User: The target is the NAD/NADP transhydrogenase alpha subunit-like protein from Azospirillum.

Target sequence: MKTFILSDDAMGRPSAVLPAPTTTFTIVLSPGQAKMAPVPTGARVVLFSASAPFWARIGETAAVPTADVLDGNGPEANPVARALEGASLIGLAAASACAVSLSFYR

Starting nanobody, numbered sequentially along the chain: QVQLQESGGGLVQAGESLRLSCAASGGTFSNYAMGWFRQAPGKEREFVASITPSGDGQYAMDFVKGRFTISRDNSKNTLYLQMNSLKPEDTAVYYCAAVESLILDNGPSGYDYWGQGTQVTVSS

Backbone model:
């Protein structure tokens, strides 16, 4: 698992890019399906990428919302990057067929 | 391959506690993600809680969060559900389920092996 630190440029200075991940999971969701992916030991950051829109919650079950959620516990639509803060699971859900790539950094 | 048998169900009063057990035999228990589901009469099976093969990751649904705790003892090949502050709406048949996977599915189709169920009845 790579560390979440920017790669150096040709002059040894920090660049605008992360190194390619070496610890990735792919979660396949059927329409309306929800799953929870394990967080690998030592991971501190997750990056998301997906083939279609999805909903996520760190440390909690995710679902596709069907009504307004105003209690502060709404899932996130299409998050890009999140600190895991000790969470051991990531909840994922999608309304359409969706493959979610999870890339982990320490 | 793996065979599952639930125990510990019964009749309790609202506000009381109950501990369910699921004994596993056959196969290697520590290779399996485990889940608890429940089914009230005339309803579909409902996901309650799940736990990873190692026990390092665990989760319970919001409707039981803070009241139910899933755990496992891989040395005893046993899955547990500690149910506290029971309510009449918790009345159901409780099932344990297993799948050889690191991914926890919240739906019953994600599990390959099932116990026979144990009845939990909570009176008001």
């Amino acid at each position: 698992m790579k560390t979440f630190i920017l790669s150096d440029d040709a002059m040894g200075r920090p660049s605008a890019v992360l190194p390619a991940p070496t610890t990735t999971f792919t979660i396949v969701l059927s329409p309306g399906q929800a799953k929870m992916a394990p967080v690998p030991t030592g991971a501190r950051v997750v990056l998301f990428s997906a083939s279609a829109p999805f909903w996520a919650r760190i440390g909690e079950t995710a679902a596709v919302p069907t009504a307004d959620v105003l209690d502060g516990n709404g899932p996130e639509a299409n998050p890009v990057a999140r600190a895991l803060e000790g969470a051991s699971l990531i909840g994922l859900a999608a309304a359409s067929a969706c493959a979610v790539s999870l890339s982990f950094y320490r | 391959q793996v065979q599952l048998q639930e125990s510990g169900g019964g009749l309790v009063q609202a506000g009381e506690s109950l501990r369910l057990s699921c004994a596993a035999s056959g196969g290697t228990f520590s290779n399996y993600a485990m889940g608890w589901f429940r089914q009230a009469p005339g309803k579909e099976r409902e996901f309650v809680a799940s736990i990873t093969p190692s026990g390092d990751g665990q989760y319970a649904m919001d409707f039981v969060k803070g009241r139910f705790t899933i755990s496992r003892d891989n040395s005893k090949n046993t899955l547990y559900l500690q149910m506290n502050s029971l309510k009449p709406e918790d009345t159901a048949v409780y099932y344990c389920a297993a799948v050889e996977s690191l991914i926890l599915d919240n739906g019953p189709s994600g599990y390959d092996y099932w116990g026979q169920g144990t009845q939990v009845t909570v009176s008001s």

Model: Every structure and change in binding here comes from prediction, not measurement.

User: Does N106L, in CDR3, strengthen the binder's hold on the target?

Model: No, predicted binding stays roughly where it was. N106 only grazes target A34, M36 and T61, while leucine rests against A34, K35 and T61. Binder Y59 loses its hydrogen bond and packing with target E60, perhaps cancelling the gain. The starting design remains the running best.

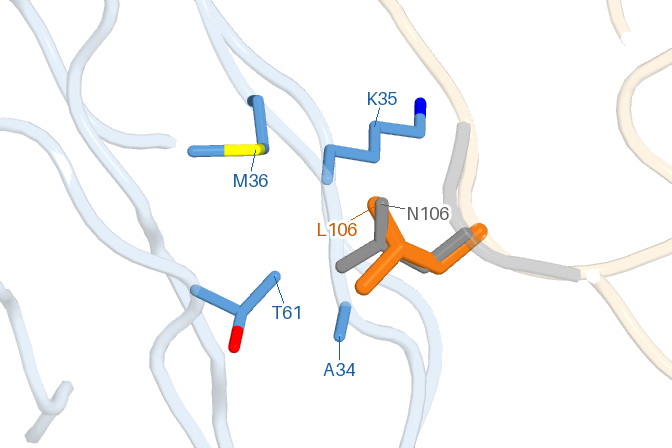
N106L near target A34, K35, M36 and T61, with the old side chain gray, the new one orange and target residues blue. Here and below, any dashes link polar atoms that lie close in one sampled model; a bond that most other predictions lack is treated as absent in the text.

User: If the binder carried L104F, also in CDR3, would binding get stronger?

Model: No, it is predicted to weaken. L104 makes a backbone-to-backbone hydrogen bond with target M36 and leans on L89. With phenylalanine, the binder cannot be placed reliably, so the ring may be too bulky here.

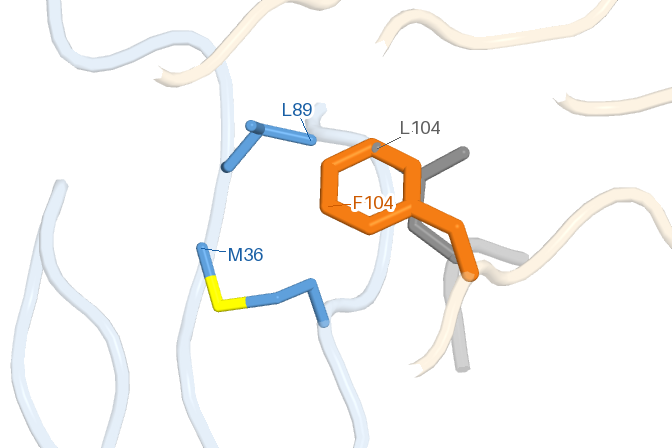
L104F with target M36 and L89.

User: Would Y59R/L104N bind any differently from the running best?

Model: Yes, more weakly in the prediction. Y59, in CDR2, lies against target M36, E60 and T61, hydrogen bonding to E60 and the T61 backbone. The variant has no dependable pose. Losing either the ring or L104's hydrophobic contact could be responsible.

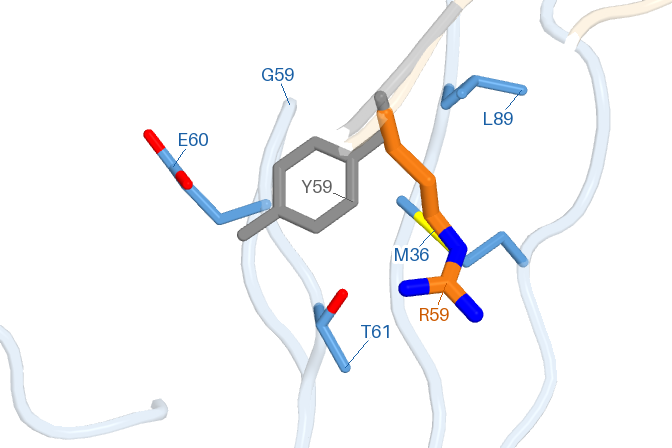
Y59R, overlaid on the earlier pose, with target M36, G59, E60, T61 and L89.

User: Does L102I/I103V, in CDR3, tighten the hold?

Model: No, computed binding is about level. Isoleucine turns a faint contact with target P38 into a closer one, and V103 still reaches I27 and K35. Binder Y59 loses its hydrogen bond to target E60. The pair is not kept.

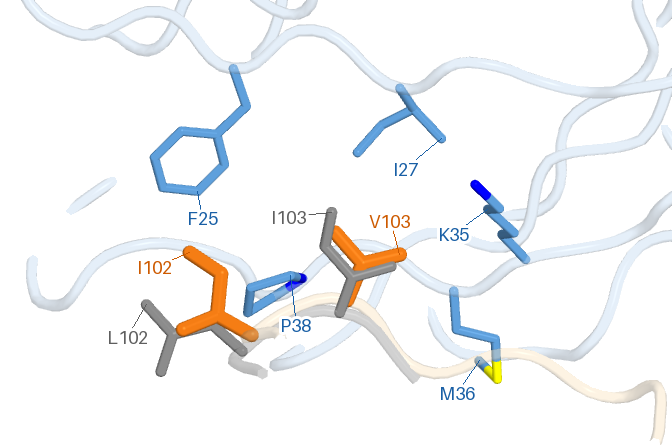
L102I/I103V with target F25, I27, K35, M36 and P38.

User: With G57P/L102F, would binding get stronger?

Model: No, the prediction is weaker. G57, in CDR2, brushes target S88 and L89, and L102 brushes P38. The variant's placement is uncertain. Proline might constrain CDR2, but this pair cannot separate the mutations' effects.

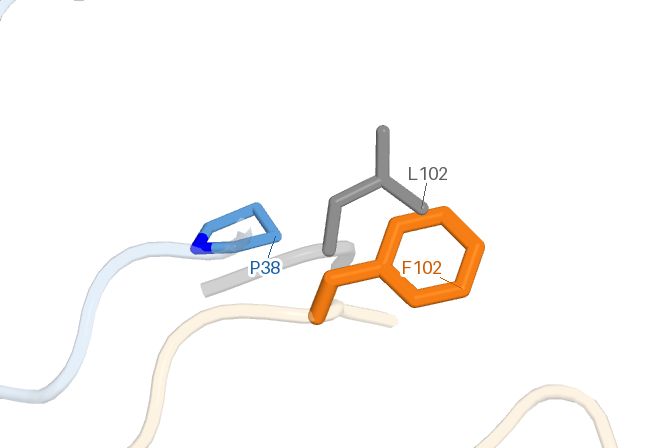
L102F with target P38.

User: Would L102W make any difference to binding?

Model: Essentially none is predicted, and it is not kept. Tryptophan settles against target P38, and binder N106 gains contact with target A34. Position 102 seems to have room for a large ring without rewarding it.

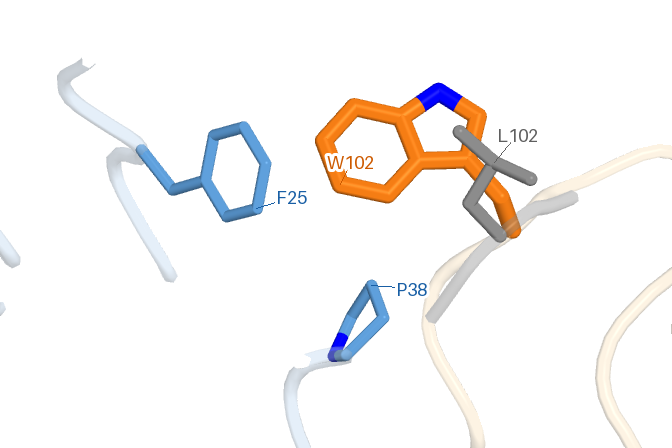
L102W with target F25 and P38.

User: Does Y59H/G107Y strengthen the hold?

Model: Yes, it strengthens predicted binding and becomes the running best. H59 keeps target M36 and T61, hydrogen bonding to T61, but leaves E60. In CDR3, where G107 had no steady contact, tyrosine lies on target G32 and Q33 and hydrogen bonds to the backbone of P31 and Q33.

Binder N106 now packs and hydrogen bonds with target A34, and L104's side chain shifts from L89 to M36. The salt bridge from framework K65 to target E60 disappears. The wider CDR3 contact plausibly outweighs that loss, though neither mutation is isolated.

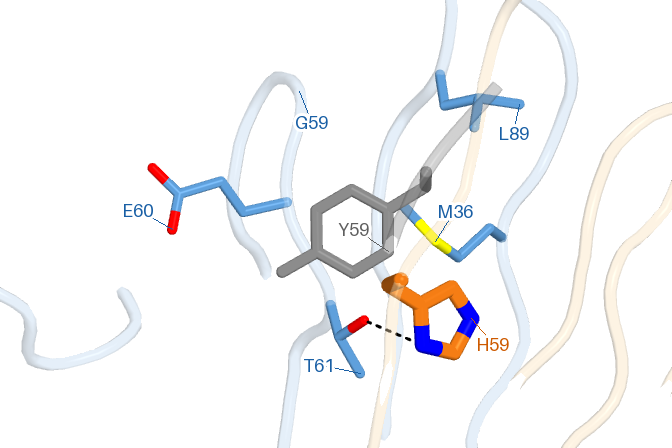
Y59H with target M36, G59, E60, T61 and L89.

User: If that design carried I103T/Y107R, would binding get stronger?

Model: No, it is expected to weaken, and the pose becomes unreliable. Threonine puts a polar group where I103 meets target I27 and K35, while arginine replaces the ring covering G32 and Q33. Either could hurt.

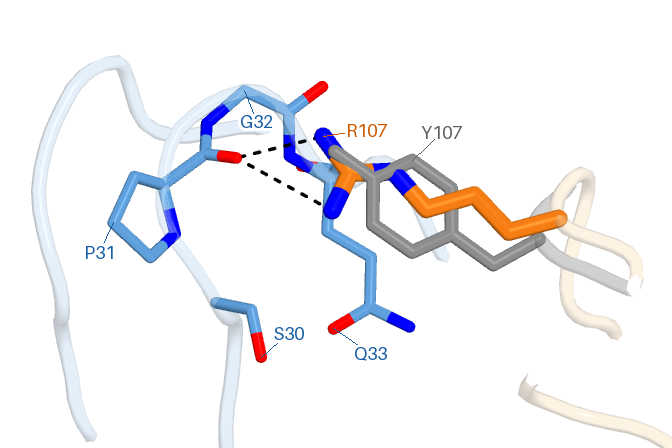
Y107R with target S30, P31, G32 and Q33.

User: Would H59Y/Y107S bind differently from the running best?

Model: Yes, more weakly as modelled. Y59 touches target M36 and T61 without histidine's hydrogen bond, and the short serine only skims Q33. Binder N106 loses its hydrogen bonds to target A34. The K65 salt bridge and L104's contact with target L89 return, but apparently do not compensate.

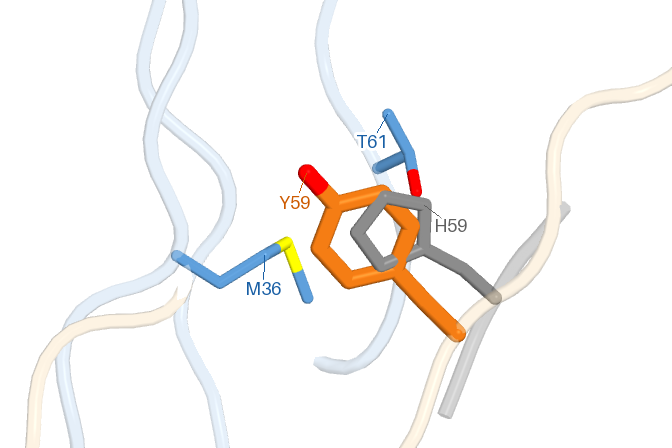
H59Y with target M36 and T61.

User: Does V99T/I103V, in CDR3, improve the grip?

Model: Yes, predicted binding improves, and both join the running best. Position 99 has no steady target contact either way. V103 keeps target K35 but no longer reaches I27. Binder H59 gains packing and a hydrogen bond with target A34, and binder A60's backbone bonds to T61, while Y107 leaves G32. The binder may be seating itself better, but neither mutation can take the credit alone.

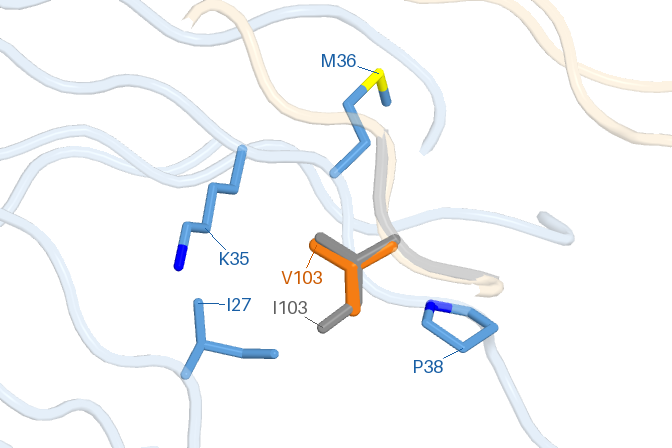
I103V with target I27, K35, M36 and P38.

User: With N106I, would binding get stronger?

Model: No, it is predicted to be far weaker, with no trustworthy pose. N106 now sits against target Q33 and A34, bonding to the A34 backbone through both its own backbone and its side chain. Isoleucine cannot make the side-chain bond. Leucine's earlier tolerance may reflect a design in which these bonds had not formed.

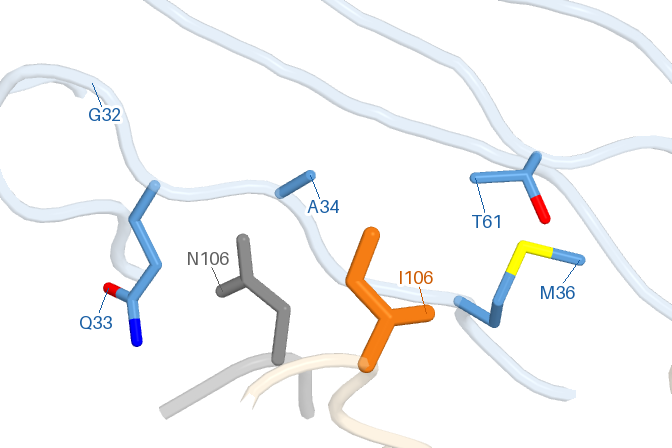
N106I with target G32, Q33, A34, M36 and T61.

User: Would N106F change binding relative to the running best?

Model: Yes, computed binding is far weaker, and no clear pose emerges. Phenylalanine also lacks the amide that bonds to target A34, and adds bulk. In this design, the site seems to need a compact polar group.

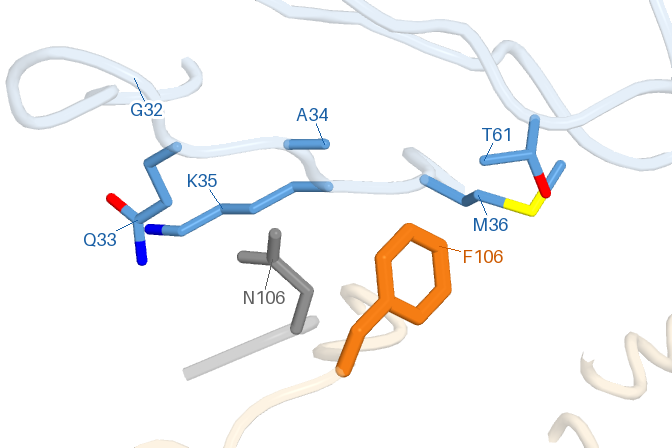
N106F with target G32, Q33, A34, K35, M36 and T61.

User: Does Q58H/D105W strengthen the hold?

Model: No, predicted binding falls sharply, and the binder's position is uncertain. Q58, in CDR2, has only glancing contact with target M36, T61 and L89. D105, in CDR3, hydrogen bonds to Q33 and lies against K35. Replacing that small acid with tryptophan is the likelier cause, though it is not isolated.

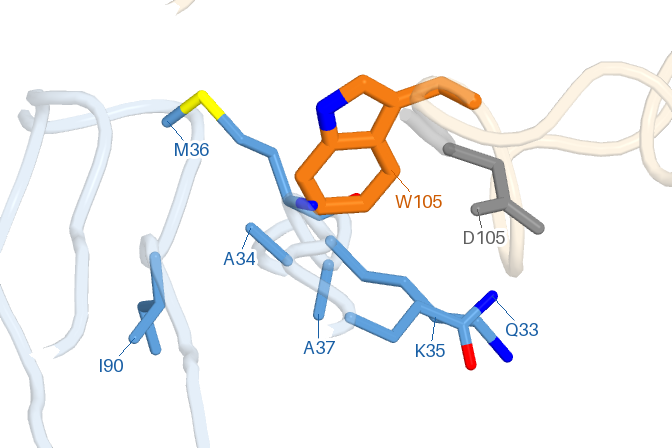
D105W, overlaid on the earlier pose, with target Q33, A34, K35, M36, A37 and I90.

User: If the binder carried D105K/Y107F, would binding get stronger?

Model: No, the prediction weakens. K105 loses the hydrogen bond to target Q33 and hardly reaches A34 and K35, whose positive charge may repel it. F107 contacts Q33 and K35 but, lacking the hydroxyl, drops the bond to the P31 backbone. Binder H59 and A60 also lose their bonds to target A34 and T61, respectively.

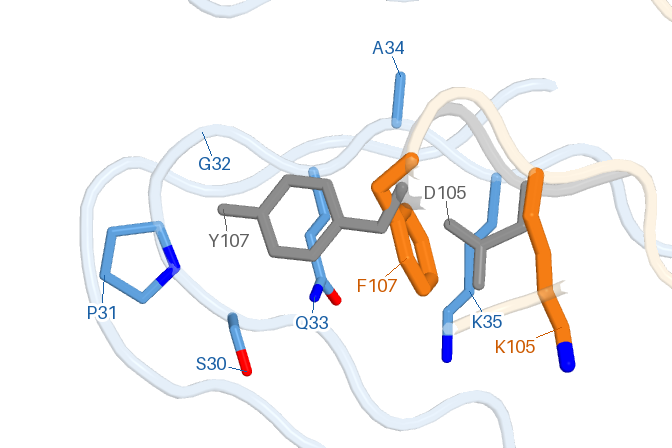
D105K/Y107F with target S30, P31, G32, Q33, A34 and K35.

User: Would G57P by itself bind any differently?

Model: Yes, more weakly in the prediction. Glycine's faint contact with target L89 vanishes. Binder Q58 moves against target M36 and T61, while H59 loses both A34 and M36. The rigid proline probably reshapes CDR2 at its neighbour's expense.

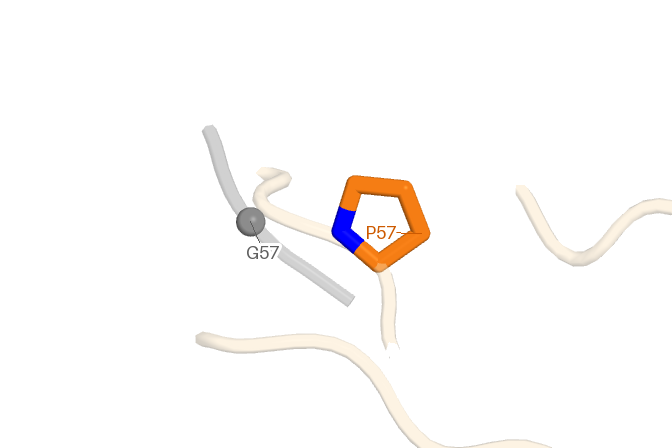
G57P, with the old binder overlaid on the new pose and no target residue close enough to draw.

User: Does Q58Y/Y107N tighten the hold?

Model: No, modelled binding is far weaker. Y58 merely grazes target M36 and L89. N107 keeps Q33 but loses the bond to P31, presumably being too short. The bonds from binder H59 to target A34 and from binder A60 to T61 go too. The mutations' shares of the loss are unknown.

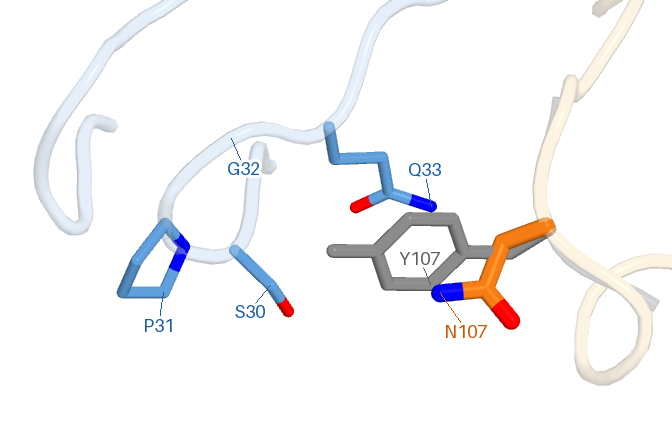
Y107N with target S30, P31, G32 and Q33.

User: With H59M, would binding get stronger?

Model: Yes, it is predicted to get stronger, and M59 enters the running best. Methionine gives up histidine's hydrogen bonds to target A34 and T61, but keeps contact with A34, M36 and T61 and adds K35. Binder Y107 gains target S30, while L102 leaves P38. A flexible, nonpolar chain seems to fit this surface well enough to outweigh the lost bonds.

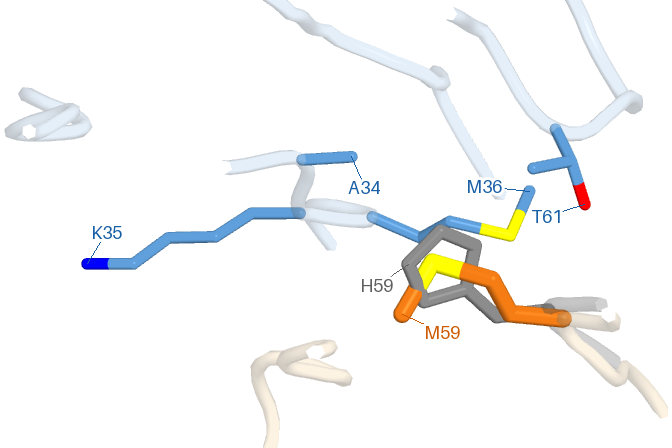
H59M with target A34, K35, M36 and T61.

User: Would E100R, in CDR3, bind differently from the running best?

Model: No, essentially no differently as computed, so E100 stays. Neither side chain has steady contact with the target, which probably explains why reversing the charge matters so little. Binder Y107 regains target G32 without evident benefit.

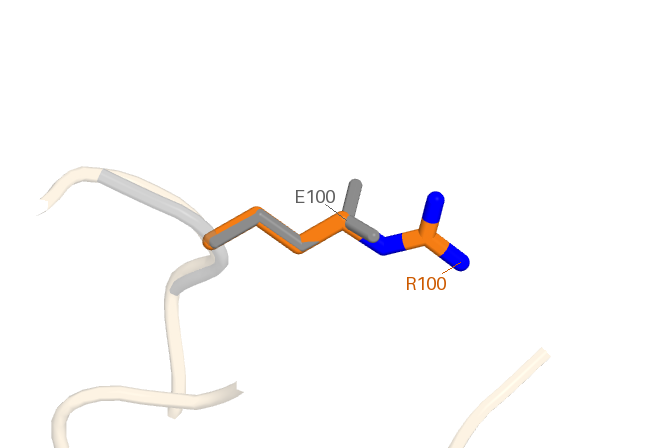
E100R, with no target residue close enough to draw.

User: Does D105V strengthen the hold?

Model: No, predicted binding gets weaker. Valine still lies against target K35 but cannot hydrogen bond to Q33. Binder Y107 gains K35 while losing S30 and its bond to the P31 backbone. Aspartate thus appears both to bond to the target and to help position the tyrosine.

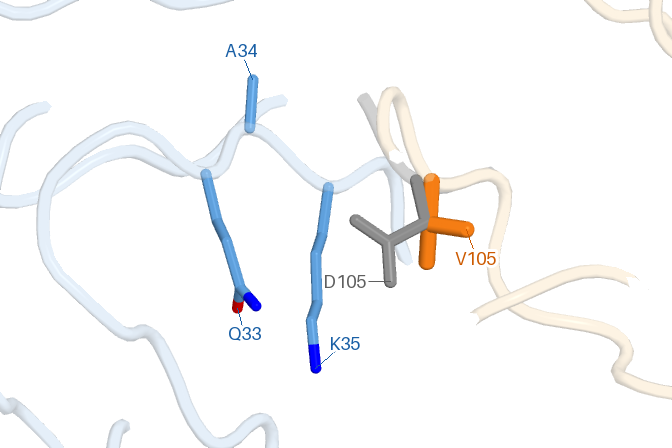
D105V with target Q33, A34 and K35.

User: Which design comes out best overall?

Model: The one carrying Y59M/V99T/I103V/G107Y. It is predicted to bind far better than the start, with a confidently modelled interface.

Final sequence: QVQLQESGGGLVQAGESLRLSCAASGGTFSNYAMGWFRQAPGKEREFVASITPSGDGQMAMDFVKGRFTISRDNSKNTLYLQMNSLKPEDTAVYYCAATESLVLDNYPSGYDYWGQGTQVTVSS

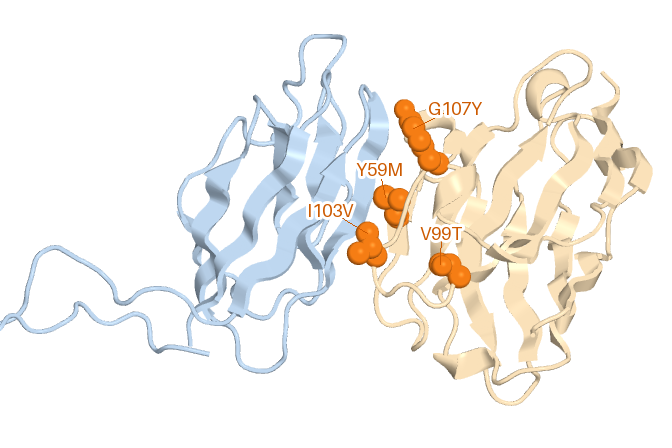
The final complex, with the target pale blue, the binder pale orange and side chains that differ from the start as orange spheres.

User: What does this target want from a binder?

Model: The predictions favor a CDR3 that follows the target from S30 to M36, with the backbones of binder L104 and N106 bonding to target M36 and A34. They favor leucine at 104 against M36, aspartate at 105 bonding to Q33 beside K35, and asparagine at 106, whose amide also bonds to A34. Tyrosine at 107 offers a ring for Q33 and a hydroxyl for the P31 backbone, although it is never changed alone.

Binder position 103 suits a small hydrophobic residue against target K35. In CDR2, methionine is favored at 59, spanning target A34, K35, M36 and T61, while binder T52 rests on L89. Binder positions 100 and 102 look tolerant. The salt bridge to target E60 appears dispensable, with binder K65 ending up near the like-charged target R57.

The predictions argue against proline at binder position 57, phenylalanine at 104, losing the aspartate at 105, and hydrophobic replacements at 106 once its hydrogen bonds are in place.